Side-chain edits to a minibinder against a PEBP-like protein

Target, a PEBP-like protein from leotiomyceta: MLTKIIVALALLSFARAQTPEGFVPSVSSQLDVLFGTKAVSPPGMSLTKAETAKQPIIGTNETLTGTYLFMMIDLDVPASFTNPSSGPRRTNLHAMVQDFKPDGQTSAAGVQTLASTAKTPVAYIGPAPPAETPPHPHRYVTLLFEQPEGFAVPESQKSQIRQKIGFNVTTFIEAAALKAPVAGNYFTVSG

Starting minibinder, 64 residues: MTPADRREYNAILRMYLDAARELAEALQEGPSPEADERRALALAAYQRNLTYYEFAVEKFLGGQ

Folding the sequences together gives this model.
């Protein structure tokens, strides 16, 4: 009896989230994210501003055949820059890049890569968190979504993607009729 | 706006202006891998601080 319960609990622990604890939506499939030669593994890996200055190569272990939407979101923008420890952290939308498709390439790690020439609706802006005392690393979540046929930013969402600060991903998912993310990851950068 | 709001607005404005100055300086450097890296970092900081400043204008000045 007890041994079977322990095994069941251990099997449940194998389903690991690829995004920070408490982040919604959760996702169990890892998005492969490559900055130059550095892969983000495990999720939460610490990287530098210089390493993350340019849009990463992304990919998956799975064979993908459609069109995909990439997002990157900073979770740790201070509510006050004069007192960064005060109040809850806010989001900042760093990327929403459409039209990712399998490019027929495989990375050195054997991952099927995706490519896009788009810079819309939100072109990649590299992490550049300000220094804080004491240091507070910012968490950058990366998500991959199936892109629906005829994807465009819903009118109701244009204000929040322009503003970027306070971006609410679940509101966007609902308005744009996106399915749950197919893959995710995250990393940290300090100021 | 309140004195606290003015301090916050002014801090964000200063961050933006400092990032703009640093970008302008980085853009004048000659080509090298180190200069290319400094330009990329300065651009990212400028774009982020511009985002913060535009949000602050809306929040503190009501410019919708």
């Amino acid at each position: 009896m007890l041994t079977k319960i322990i095994v069941a609990l251990a099997l449940l622990s194998f389903a690991r989230a690829q995004t920070p604890e408490g982040f919604v939506p959760s996702v169990s499939s890892q998005l492969d994210v490559l900055f130059g030669t550095k892969a983000v593994s495990p999720p939460g890996m610490s990287l530098t501003k210089a390493e993350t200055a340019k849009q990463p190569i992304i990919g998956t272990n799975e064979t993908l055949t459609g069109t995909y939407l990439f997002m990157m979101i900073d979770l740790d923008v201070p509510a006050s820059f004069t007192n960064p420890s005060s109040g809850p952290r806010r989001t900042n939308l760093h990327a929403m890049v459409q039209d990712f498709k399998p490019d027929g390439q495989t990375s050195a790690a054997g991952v099927q890569t995706l490519a896009s020439t788009a810079k819309t609706p939100v072109a990649y802006i590299g992490p550049a968190p300000p220094a804080e005392t004491p240091p507070h690393p910012h968490r950058y979540v990366t998500l991959l979504f199936e892109q629906p046929e005829g994807f465009a930013v819903p009118e109701s969402q244009k204000s929040q993607i322009r503003q970027k600060i306070g971006f609410n991903v679940t509101t966007f998912i609902e308005a744009a009729a996106l399915k749950a993310p197919v893959a995710g990851n995250y990393f940290t950068v300090s100021g | 706006m309140t004195p606290a709001d003015r301090r916050e607005y002014n801090a964000i404005l200063r961050m933006y202006l400092d990032a703009a100055r640093e970008l302008a300086e980085a853009l004048q450097e000659g080509p090298s891998p180190e200069a290319d890296e400094r330009r990329a970092l300065a651009l990212a900081a400028y774009q982020r601080n511009l985002t913060y400043y535009e949000f602050a204008v809306e929040k503190f000045l009501g410019g919708q």

The site consists mostly of target loops. On binder helix 1, E8 hydrogen-bonds to the target loop S80 to T82, while I12 and M15 rest against target F81. Binder helix 2 runs from target K49 and A50, past the I125 to P130 stretch, to target V77, R90 and I165. All structures and outcomes here are computed, and none has been tested by experiment. Each step edits the incumbent, the best design so far.

1. The A11L, A44S variant is predicted to be a better binder than the starting design. On helix 1, A11 only grazes target T82, whereas L11 packs against target F81 and T82. On helix 2, S44 lies against target G126 as the alanine does. The added nonpolar contact of the leucine is a plausible source of the gain, but neither edit is tested alone. Both are carried forward.

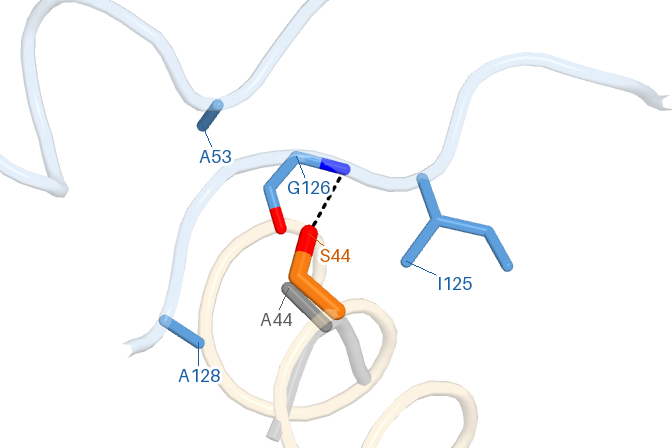
A44S beside target A53, I125, G126 and A128, with the old side chain in gray, the new one in orange and target residues in blue. In every panel, a dashed line is a polar contact in that particular model; the text follows the consensus of the predictions, so the two can differ.

2. Relative to the incumbent, R48W strengthens the predicted association. R48, on helix 2, hydrogen-bonds to the backbone of target A128 and lies along target A128 to P130. W48 gives up that bond, keeps target A128 and P130, and reaches target V77, N92 and I165. Elsewhere, binder M15 meets target P130, and binder E58 loses a hydrogen bond to target Q163. A broad aromatic ring probably suits this largely nonpolar patch better than a charged group. The edit is kept.

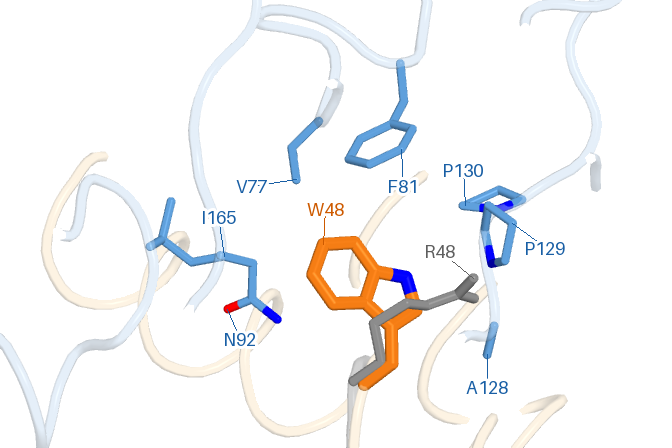
R48W among target V77, N92, A128, P130 and I165.

3. The L41I, Q47S variant is judged about equivalent to the incumbent in modelled binding. On helix 2, I41 retains the leucine's contact with target A50 but not with target K49, and S47 still meets target I125. The full reach of the original side chains appears dispensable here. The incumbent stays.

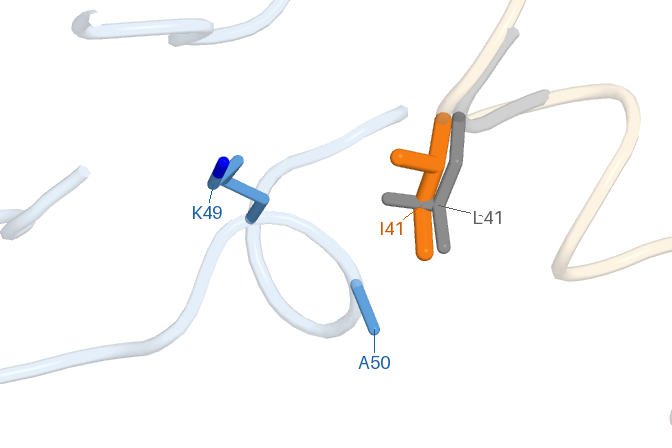
L41I next to target K49 and A50.

4. The E8S, A45S variant is predicted to be a far worse binder than the incumbent. E8 hydrogen-bonds to target S80 and T82 and to the backbone of target F81 and T82, while S8 merely brushes T82. Binder L11 also loses target T82, although binder S44 gains a bond to the backbone of target A53. Position 45 remains at the margin of target A128. Serine is probably too short to replace the glutamate's network. Neither edit is kept.

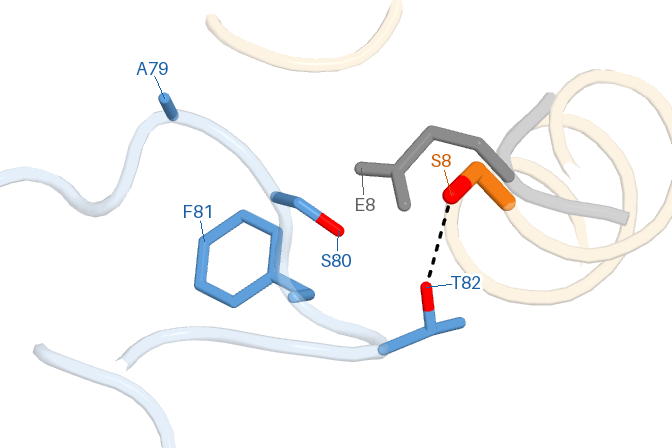
E8S at the target loop A79 to T82.

5. Relative to the incumbent, L41Q with A45G leaves the predicted association essentially unchanged. Q41 lies against target K49 and A50 as the leucine does, and G45, like the alanine, hardly reaches target A128. Binder A40 gains contact with target K54 and binder S44 bonds to the backbone of target G126, without net benefit. Position 41 seems not to require a hydrophobic residue. The incumbent stays.

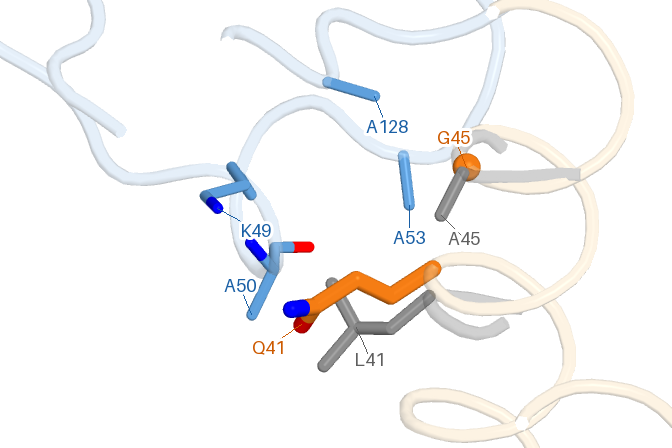
L41Q and A45G with target K49, A50, A53 and A128.

6. The modelled binding of the E8N, Y52W variant is judged far worse than the incumbent's. N8 keeps a hydrogen bond to the backbone of target F81 but loses those to target S80 and T82. On helix 2, W52 covers target V77, F81 and I165, as the tyrosine does. Other contacts shift both ways: binder E58 bonds to target Q163, for example, while binder F55 loses it. The shorter, neutral residue at position 8 is the likelier cause, though the bulkier ring may contribute. Both edits are dropped.

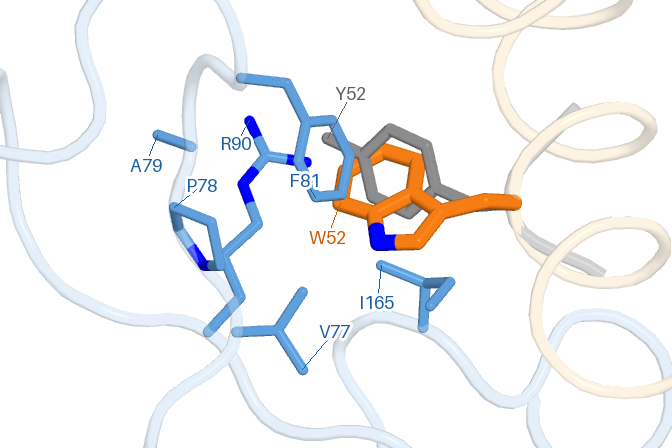
Y52W near target V77, F81, R90 and I165.

7. The E8N, A45L variant is expected to bind far less well than the incumbent. N8 touches target S80 and bonds to the backbone of target F81, but again lacks the glutamate's other hydrogen bonds. L45 now packs against target A128, and binder Y52 gains a bond to the backbone of target P78. Because this step shares both E8N and a large loss with the previous one, new contacts elsewhere appear unable to offset a thinner network at position 8. Neither edit is kept.

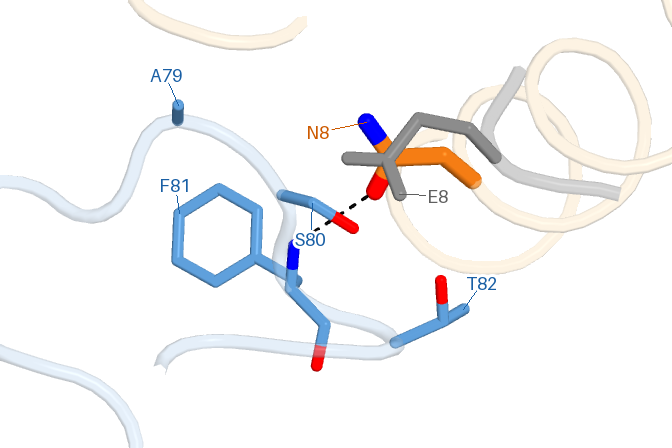
E8N beside target A79, S80, F81 and T82.

8. Relative to the incumbent, T51I with Y52N strengthens the predicted association. On helix 2, I51 meets target K164 and I165, as the threonine does. N52 keeps target F81 but gives up the tyrosine's contacts with target V77 and I165, and binder M15 loses target P130. These contacts do not explain the gain. Isoleucine may offer a better nonpolar match to target I165, but the two edits are not separated. Both are carried forward.

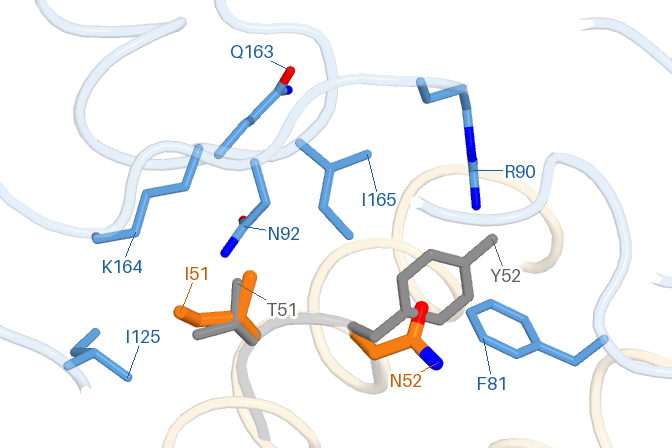
T51I and Y52N with target F81, I125, K164 and I165.

9. The L41F, W48R variant is judged far worse than the incumbent in modelled binding. No reliable placement on the target is found, so its contacts are unknown. In the incumbent, L41 meets target K49 and A50, and W48 meets target V77, F81, N92, A128 and I165. Losing the tryptophan is probably costly, in line with step 2. However, the starting design docks with R48, so F41 or the changed neighbours at binder positions 51 and 52 may also matter. The incumbent stays.

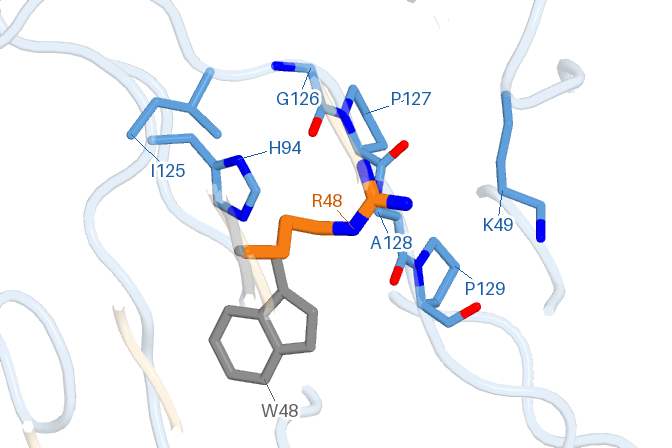
W48R, laid onto the incumbent's pose, with target H94 and I125 to P129.

10. The E8Y, W48Y variant is predicted to be a far worse binder than the incumbent. It has no dependable bound arrangement. The edits remove the carboxylate that holds the target S80 to T82 loop and put a smaller, hydroxyl-bearing ring where W48 spans target V77 and A128. Either could be damaging, and this step cannot apportion the loss. Both are dropped.

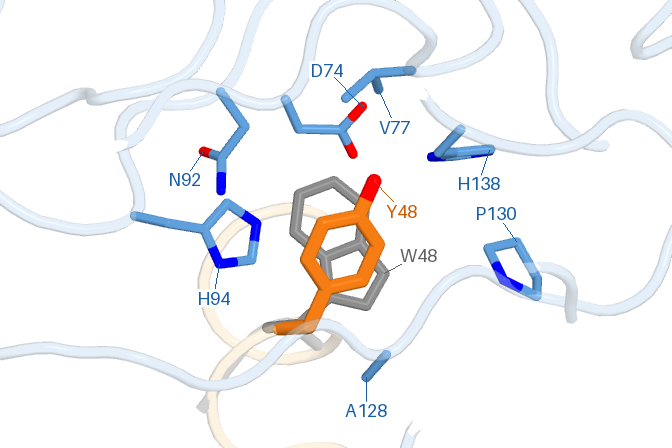
W48Y, laid onto the incumbent's pose, with target V77, N92, H94, A128 and P130.

11. Relative to the incumbent, F55M weakens the predicted association. Late in helix 2, M55 contacts target Q163 and I165, as the phenylalanine does. Elsewhere, binder E37 loses target A50, binder A40 and S44 gain contacts, and binder K59 is no longer near the like charge of target R90. These shifts offer no clear explanation, but a rigid, flat ring may cover target I165 better than a flexible chain. F55 is retained.

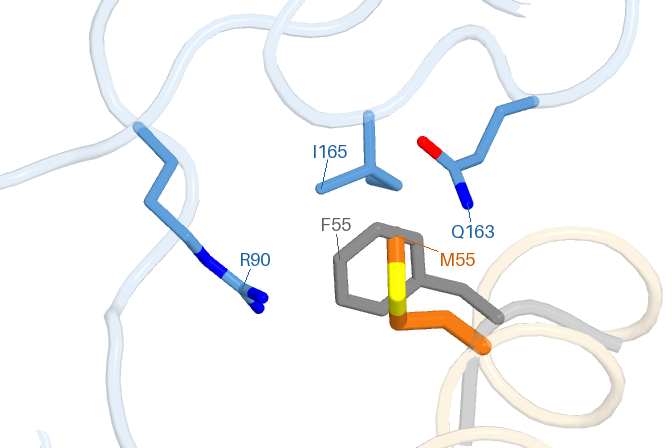
F55M with target R90, Q163 and I165.

12. The modelled binding of the E37R, L41I variant is judged about equal to the incumbent's. Early in helix 2, R37 rests on target A50 as the glutamate does, and I41 preserves the contacts with target K49 and A50. Tolerance of a charge reversal suggests that this end of the interface is not very selective. The incumbent stays.

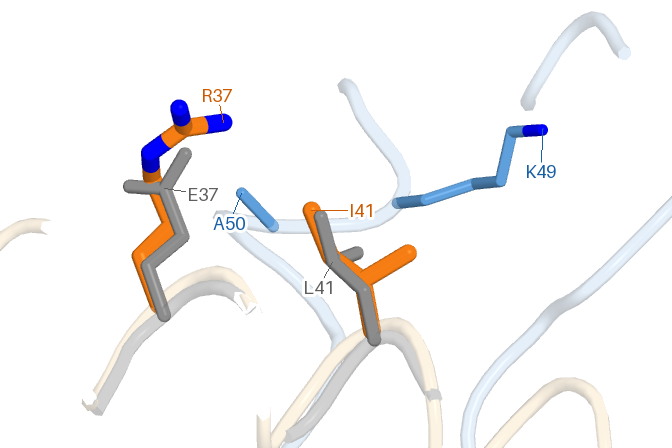
E37R and L41I opposite target K49 and A50.

13. The E8Y variant is expected to bind far less well than the incumbent. It cannot be placed on the target with confidence. This step isolates position 8 and shows that E8Y is enough for a loss like that in step 10, leaving the effect of W48Y unresolved. A bulky, neutral ring presumably cannot reproduce the hydrogen bonds that a carboxylate accepts from the hydroxyls and backbone of the target loop. E8 is retained.

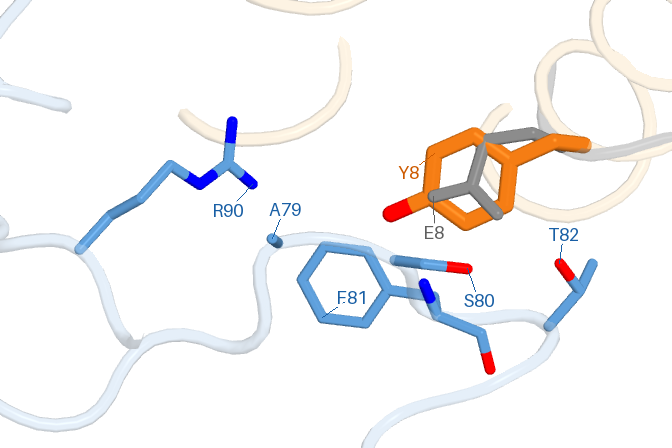
E8Y, laid onto the incumbent's pose, with target A79 to T82 and R90.

14. Relative to the incumbent, R7Q with W48S greatly weakens the predicted association. No trustworthy complex emerges. In the incumbent, R7 on helix 1 only skims target T82, whereas W48 lies among target V77, F81, N92, A128 and I165. A small, polar serine would leave that patch uncovered, which makes W48S the more probable cause, although it is not tested alone. Neither edit is kept.

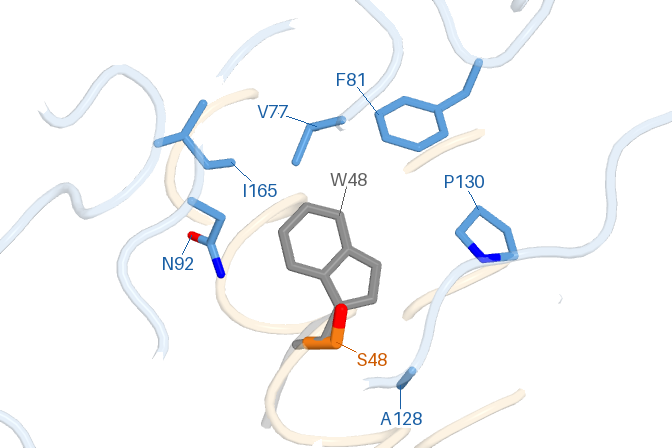
W48S, laid onto the incumbent's pose, with target V77, F81, N92, A128 and I165.

15. The R7H, E8F variant is judged far worse than the incumbent in modelled binding. Its position on the target is too uncertain to assign contacts. R7 has little contact to lose, but a phenylalanine side chain can make none of the hydrogen bonds that E8 forms with target S80 to T82. The result parallels E8Y, though a contribution from R7H is not excluded. Both edits are dropped.

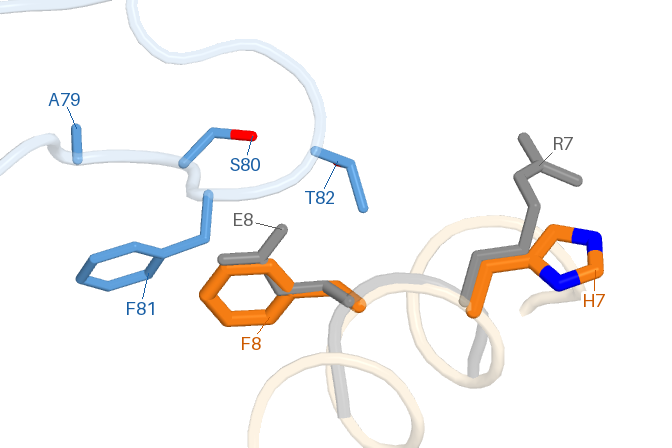
R7H and E8F, laid onto the incumbent's pose, with target A79 to T82.

16. The S44Y variant is predicted to be a far worse binder than the incumbent. This edit alone leaves no reliable binding mode. Both alanine and serine at position 44 sit against target G126, which has no side chain and allows a close approach. Tyrosine probably does not fit between helix 2 and the target backbone. S44 is retained.

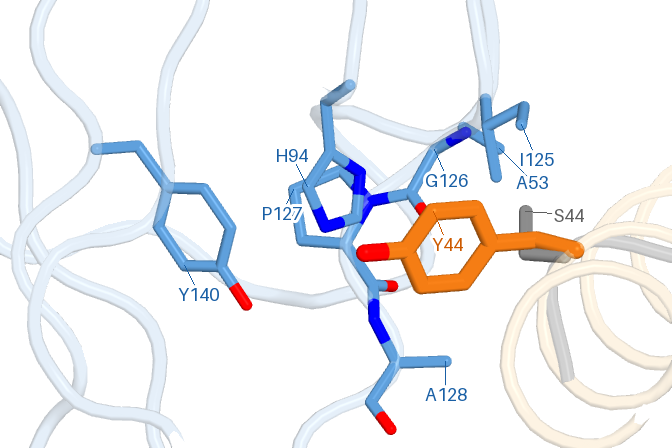
S44Y, laid onto the incumbent's pose, with target A53, H94, I125 to A128 and Y140.

The best design overall is the incumbent from step 8, which carries A11L, A44S, R48W, T51I and Y52N. Its interface is modelled with confidence, and it is predicted to bind far better than the starting design.

Final sequence: MTPADRREYNLILRMYLDAARELAEALQEGPSPEADERRALALSAYQWNLINYEFAVEKFLGGQ

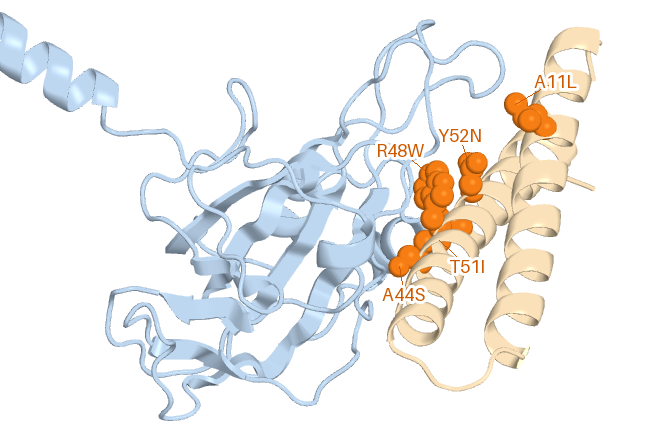
The whole final complex, with the target in pale blue, the binder in pale orange and side chains that differ from the start as orange spheres.

The predictions favor a binder that pairs a polar anchor with an aromatic one. Glutamate at binder position 8 engages the hydroxyls and backbone of target S80 to T82, and tryptophan at position 48 covers the patch formed by target V77, F81, N92, A128 and I165. Around these anchors, nonpolar side chains at binder positions 11, 12 and 15 gather on target F81, and phenylalanine is preferred to methionine at 55. Isoleucine at 51 and asparagine at 52 are favored as a pair. Position 44 suits a small residue, such as serine or alanine, opposite target G126.

Binder positions 37, 41, 45 and 47 accept several substitutions with little predicted change, although L41F and A45L appear only in variants that fare badly. The predictions argue against shorter neutral or aromatic residues at position 8, against giving up the tryptophan at 48, and against a bulky ring at 44.